Biochemist: The target is a DUF2493 domain-containing protein, with this sequence: MRVLVCGGRHWSDKAPIRNVLNLIPKIEVLIEGEARGADRLAKKVAGKRKIPVKELSAKWDKHGKAAGPIRNRKMLDEGDPDIVLAFHRNLEKSKGTRDMLQKAVSEGVPAAVCRE

The starting minibinder is: MRNLRHFDLAERLAARTGNPVKYIDEDDKEYADRGAILEAIERAIRAGKTMYVRLEVGDTEFFLKADPDFYR

Here is the predicted structure of the unmutated complex.
Amino acid sequence: MRVLVCGGRHWSDKAPIRNVLNLIPKIEVLIEGEARGADRLAKKVAGKRKIPVKELSAKWDKHGKAAGPIRNRKMLDEGDPDIVLAFHRNLEKSKGTRDMLQKAVSEGVPAAVCRE
Amino acid sequence: MRNLRHFDLAERLAARTGNPVKYIDEDDKEYADRGAILEAIERAIRAGKTMYVRLEVGDTEFFLKADPDFYR
Repeated sequence: MRVLVCGGRHWSDKAPIRNVLNLIPKIEVLIEGEARGADRLAKKVAGKRKIPVKELSAKWDKHGKAAGPIRNRKMLDEGDPDIVLAFHRNLEKSKGTRDMLQKAVSEGVPAAVCRE
Repeated sequence: MRNLRHFDLAERLAARTGNPVKYIDEDDKEYADRGAILEAIERAIRAGKTMYVRLEVGDTEFFLKADPDFYR
């Protein structure tokens, strides 16, 4: 299973990330966008388990405000995830995480949101 | 069949945490079980319609789109 992780820039707890990833029998690759918080914590969790990581950073100096949405599109197109996992306490306050989830579901990629 | 694996994932989460799985459509109608919502998905697909599904397990929500590619 190819797993994309996104979420809050202030997400600080690795345990929920680890617990959800442990429910997946085989993770082929973890895809993340190099944001602070959930993305980087997921990379750390994957690293300790020797799960391959695909990084797709936003290019802010090239695209400005559009960098996030463009990176989210690339994560779907180049990452080819089977699931999107979002870790965000207050999803209504995050345009970037909502954009990722909306793109995923609209293309038939299932998504999950963990608030705690 | 990537979507069926997510029903399995939600059900594993439910078993691990002791929370029930709630199977909900976009009109907030709750279905009794997995079979009931899969029947509704089948009906929508046969009618050429897209159906959006939400699975709720405690503080975790799963979002799925059901269209003709749902079982691929």

Structural biologist: All structures and binding changes here are computed from a model of each variant's interface, not measured.

Biochemist: The first step is Y52F, in the binder's second strand, where Tyr52 rests against target Val105. Does it make a better binder?

Structural biologist: No, the two are predicted to be on par, so the starting design remains the baseline. Phe52 still meets that valine, suggesting the hydroxyl adds little.

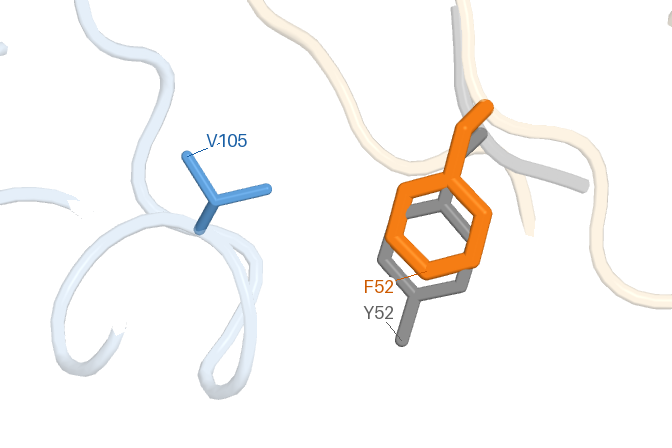
Y52F beside target Val105, with the old side chain gray, the new one orange and target residues blue. Only one of the repeated predictions is pictured each time, with dashes for its possible hydrogen bonds; only those that persist from model to model count as bonds in the text.

Biochemist: In L9F+K65R, binder Leu9, in the first helix, touches target Leu23 and Ile24. Lys65, in the third strand, touches target Ser106 and Gly108 and hydrogen-bonds to the serine's backbone. Does affinity go up or down?

Structural biologist: Down, by prediction. Phe9 additionally reaches target Val20 and Ile83, while Arg65 keeps the hydrogen bond and trades Gly108 for Val105. The ring may crowd its site, but either substitution could be responsible.

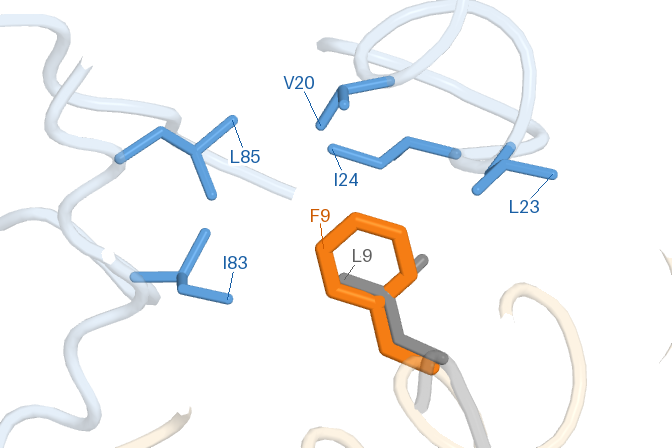
L9F with target Val20, Leu23, Ile24, Ile83 and Leu85.

Biochemist: Should R2E+F62N go into affinity maturation? The binder's helical Arg2 has no steady partner, and third-strand Phe62 lies on target Ala112.

Structural biologist: No, it seems to undermine predicted binding severely, and the model cannot place the binder reliably. Losing a hydrophobic contact or reversing a charge could each be the cause.

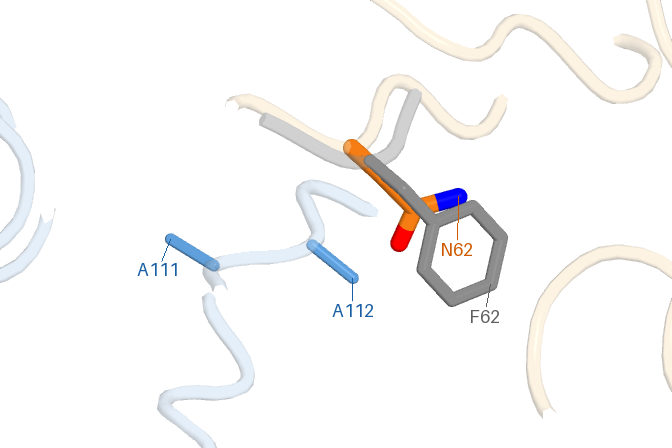
F62N near target Ala111 and Ala112.

Biochemist: Is binding lost with E26Q? Glu26 sits in a binder loop, without lasting target contact.

Structural biologist: No, it's preserved in the model. Gln26 also stays clear of the target, which probably explains why the charge matters little.

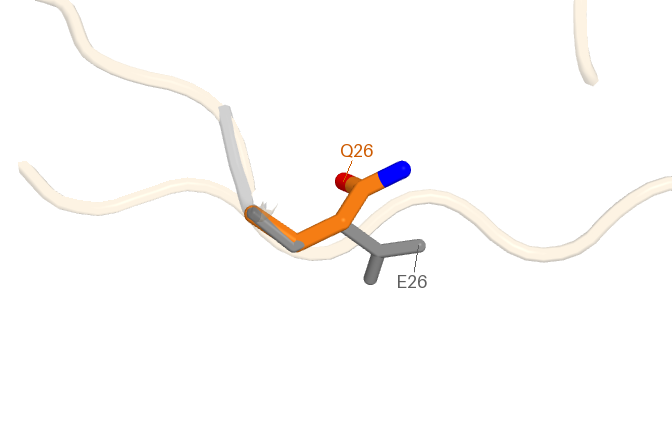
E26Q, with no target residue near enough to draw.

Biochemist: Take L13A+F63I. The binder's helical Leu13 touches target Leu23; third-strand Phe63 touches target Val113 and pairs backbones with Ala111. Does this beat the baseline?

Structural biologist: No, they're predicted to be level. Ala13 still reaches target Leu23, and Ile63 keeps the pairing while shifting to target Val105. Binder Arg16 adds a hydrogen bond to target Asn22's backbone. Both sites appear to tolerate smaller nonpolar residues.

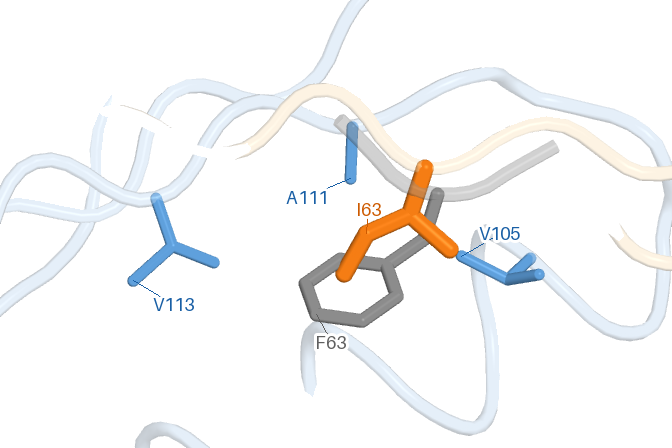
F63I with target Val105, Ala111 and Val113.

Biochemist: Which way does L9Y+E61K push affinity? Binder Leu9 contacts target Leu23 and Ile24. Third-strand Glu61 pairs backbones with target Val113 and forms a salt bridge with Arg115.

Structural biologist: Sharply down, the model predicts, with no dependable binding pose. Lysine would put a positive charge beside target Arg115, and tyrosine brings bulk and a hydroxyl to a nonpolar patch. Their effects can't be separated.

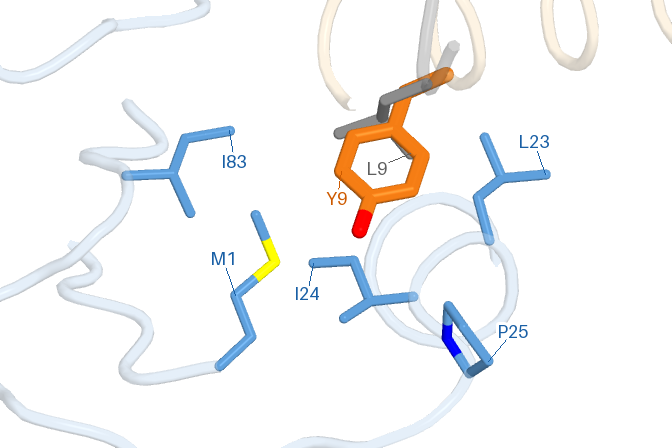
L9Y with target Met1, Leu23, Ile24, Pro25 and Ile83.

Biochemist: Is F62I, replacing the binder's ring over target Ala112, worth taking into maturation?

Structural biologist: It's optional; predicted binding seems unaffected, and the baseline stays. Ile62 covers the same alanine, so an aromatic ring looks unnecessary. Binder Thr60 gains contact with target Cys114, while Leu9 loses target Ile24.

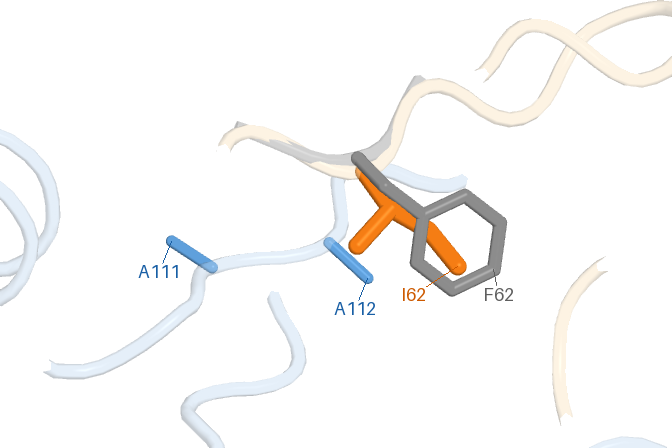
F62I beside target Ala111 and Ala112.

Biochemist: Does F63I alone cost binding? Binder Phe63 leans on target Val113 and pairs with Ala111.

Structural biologist: No, modelled binding holds. Ile63 again moves to target Val105 and retains the backbone pairing. Isoleucine suits strands, and one hydrophobic contact apparently replaces another.

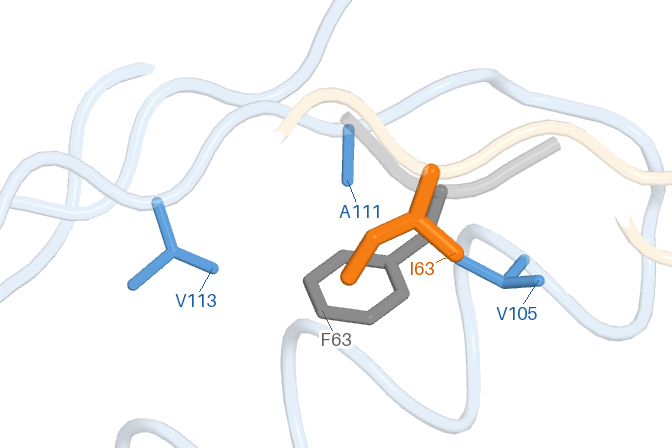
F63I alone, with target Val105, Ala111 and Val113.

Biochemist: In the binder's first helix, His6 hydrogen-bonds to target Asp82's backbone and touches Ile83 and Pro110. Is the H6L version a better binder?

Structural biologist: Yes, it's predicted to be better and becomes the baseline. Leu6 keeps only target Pro110, while binder Phe70 gains target Glu107 and Gly108. A nonpolar side chain may suit this site well enough to outweigh the lost hydrogen bond.

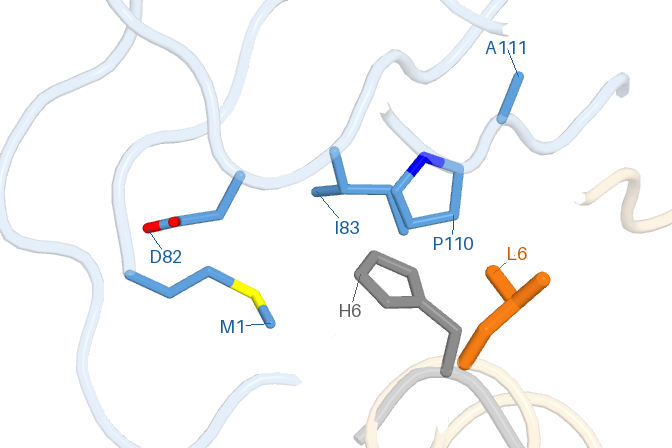
H6L with target Asp82, Ile83 and Pro110 among its neighbours.

Biochemist: Binder Lys65 now touches target Val105 and Ser106, hydrogen-bonding to the latter's backbone. Does K65L raise or lower affinity?

Structural biologist: It lowers predicted affinity. Leu65 touches both residues but loses the hydrogen bond, a likely cost of having no side-chain donor.

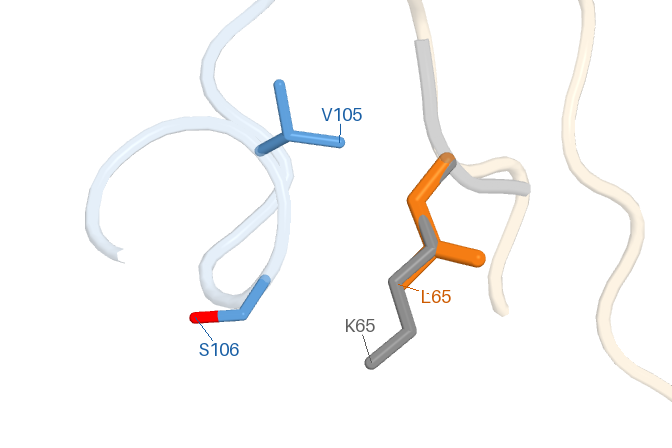
K65L beside target Val105 and Ser106.

Biochemist: Should D59S go forward? Asp59, in a binder loop, pairs backbones with target Arg115 and lies against Glu116, another negative residue.

Structural biologist: Yes, it seems to boost predicted binding greatly, making a new baseline. Ser59 still touches target Glu116 but loses the backbone bond, so relief of charge repulsion is the likely benefit. Binder Arg2 also engages target Asp80, Pro81 and Asp82, while Lys65 and Phe70 lose some packing.

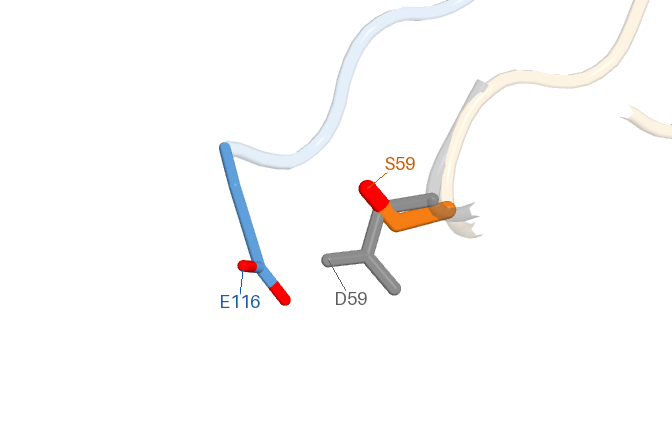
D59S beside target Glu116.

Biochemist: Is binding lost with L64K? Leu64, in the binder's third strand, sits against target Pro110.

Structural biologist: Yes, predicted binding declines steeply. Lys64 keeps the proline contact and even hydrogen-bonds to target Gly108's backbone, but binder Leu6 loses a contact it has regained with target Ile83. Partly burying a charge probably costs more than the new bond repays.

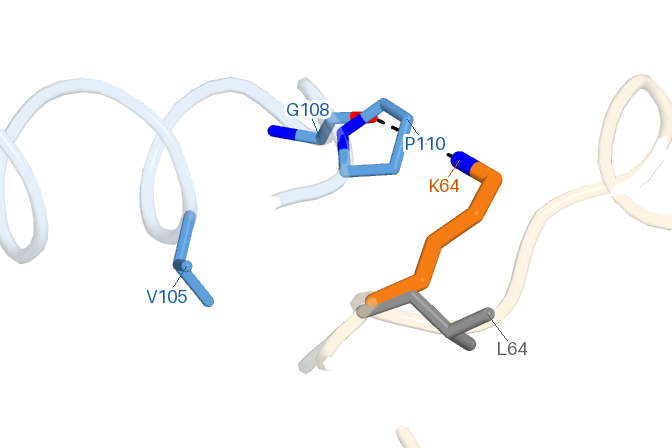
L64K with target Val105, Gly108 and Pro110.

Biochemist: Binder Ser59 touches target Glu116. Does S59F give a stronger binder?

Structural biologist: No, the predictions are comparable, and serine stays. Phe59 keeps that contact and restores backbone pairing with target Arg115. Avoiding negative charge here seems to matter more than size.

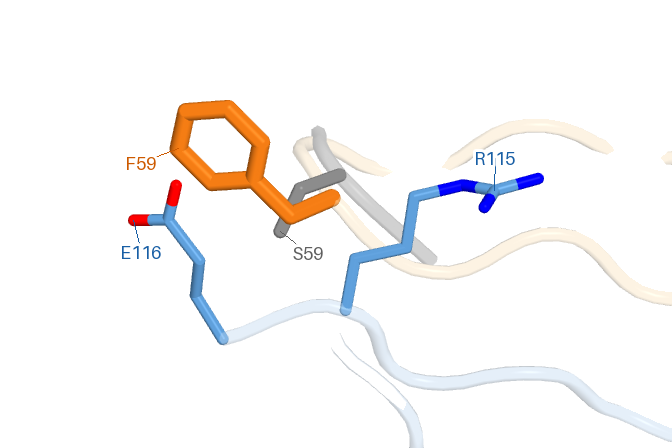
S59F with target Arg115 and Glu116.

Biochemist: Binder Leu9 now contacts just target Leu23. Does L9V move affinity up or down?

Structural biologist: Down, in the model. Val9 still touches that leucine, so the contacts don't explain it. Valine's shorter reach or weaker preference for helices might.

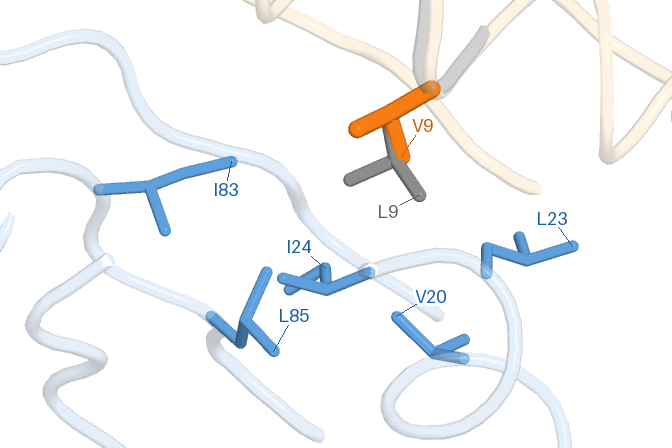
L9V with target Val20, Leu23, Ile24, Ile83 and Leu85.

Biochemist: Does R2N+L6V belong in maturation? Binder Arg2 forms salt bridges with target Asp80 and Asp82, hydrogen-bonds to Pro81's backbone and touches Pro110. Binder Leu6 contacts target Ile83 and Pro110.

Structural biologist: It's optional, as computed binding is about the same; the baseline stands. Asn2 has no stable contact, and Val6 keeps only the proline. The salt bridges look dispensable, though gains by binder Leu9, Ser59 and Lys65 may compensate.

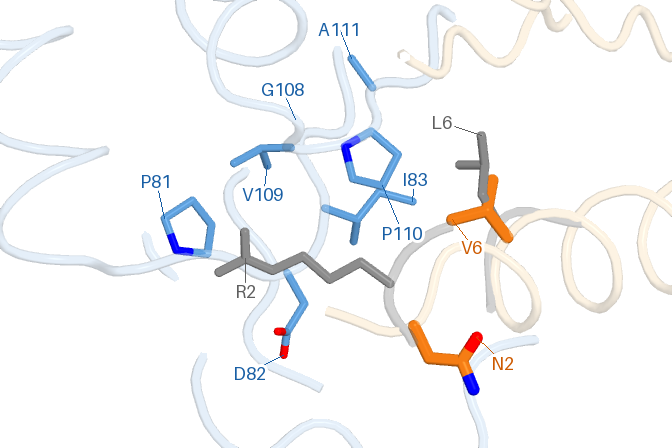
R2N+L6V with target Pro81, Asp82, Ile83 and Pro110 among the surrounding residues.

Biochemist: L6N+S59Q changes the binder's leucine on target Ile83 and Pro110, and its serine against target Glu116. Does binding suffer?

Structural biologist: Yes, the predicted decline is large. Asn6 keeps only target Pro110, while Gln59 touches Glu116 and pairs backbones with Arg115. Since position 59 accepts both serine and phenylalanine, I suspect the polar asparagine, though this pair doesn't isolate it.

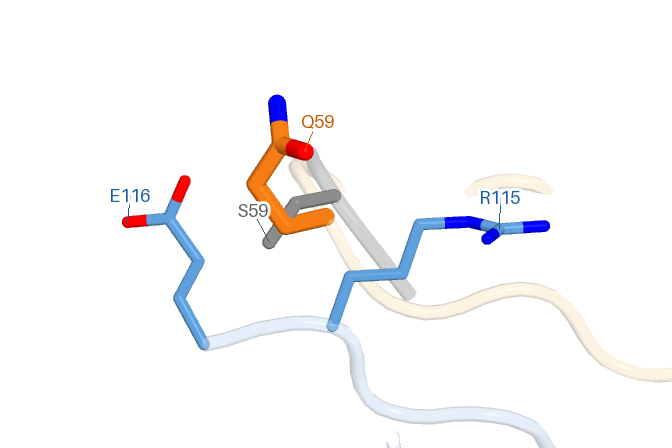
S59Q beside target Arg115 and Glu116.

Biochemist: In R5F+P68E, the binder's helical Arg5 touches target Met1, and its loop residue Pro68 has no regular partner. Is this version better than the baseline?

Structural biologist: Yes, it's predicted to bind better, and both substitutions are kept. Phe5 spans target Met1, Ile24 and Pro25, while Glu68 makes no steady contact. Binder Arg2 exchanges its salt bridges for contacts with target Gly108 and Val109. Wider hydrophobic coverage is a plausible reason, but neither substitution is tested alone.

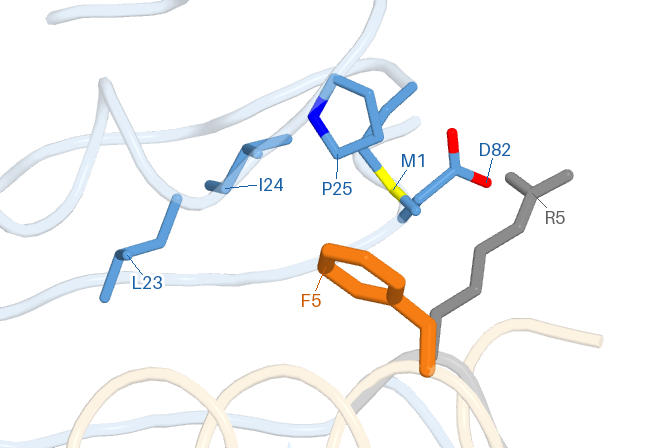
R5F with target Met1, Leu23, Ile24, Pro25 and Asp82.

Biochemist: Which design is best overall?

Structural biologist: The one carrying R5F+H6L+D59S+P68E, predicted to bind far better than the start, with a confidently modelled interface: MRNLFLFDLAERLAARTGNPVKYIDEDDKEYADRGAILEAIERAIRAGKTMYVRLEVGSTEFFLKADEDFYR

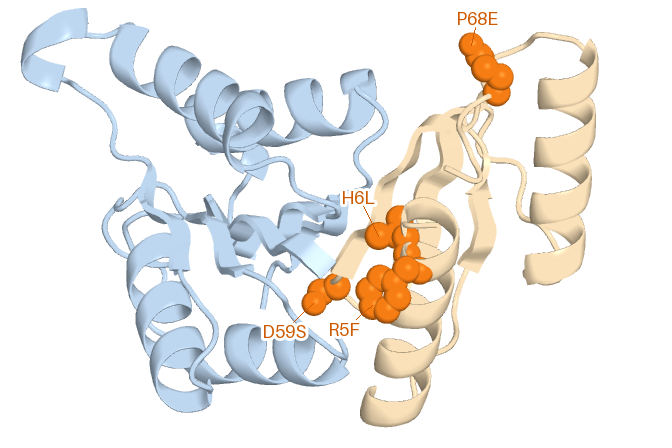
The final complex, with the target pale blue, the binder pale orange and side chains that differ from the start as orange spheres.

Biochemist: What does this target want from a binder?

Structural biologist: The predictions favor a helix with a hydrophobic face and a strand that pairs with the target's own. On the binder's helix, that means a nonpolar residue at 6 against target Ile83 and Pro110, leucine at 9 against Leu23, and probably phenylalanine at 5 over Met1, Ile24 and Pro25.

On the strand, binder positions 61 and 63 pair with target Val113 and Ala111. Phenylalanine or isoleucine serves at 62 or 63, and leucine suits 64, against target Pro110. Keep binder Lys65 for its hydrogen bond to target Ser106, and probably Glu61 for its salt bridge with Arg115. Position 59, beside target Glu116, does best uncharged.

Avoid aspartate at binder position 59, lysine at 64, leucine at 65 and valine at 9. Aromatics at 9, asparagine at 6 or 62, glutamate at 2 and lysine at 61 are also suspect, though each appears only alongside another substitution.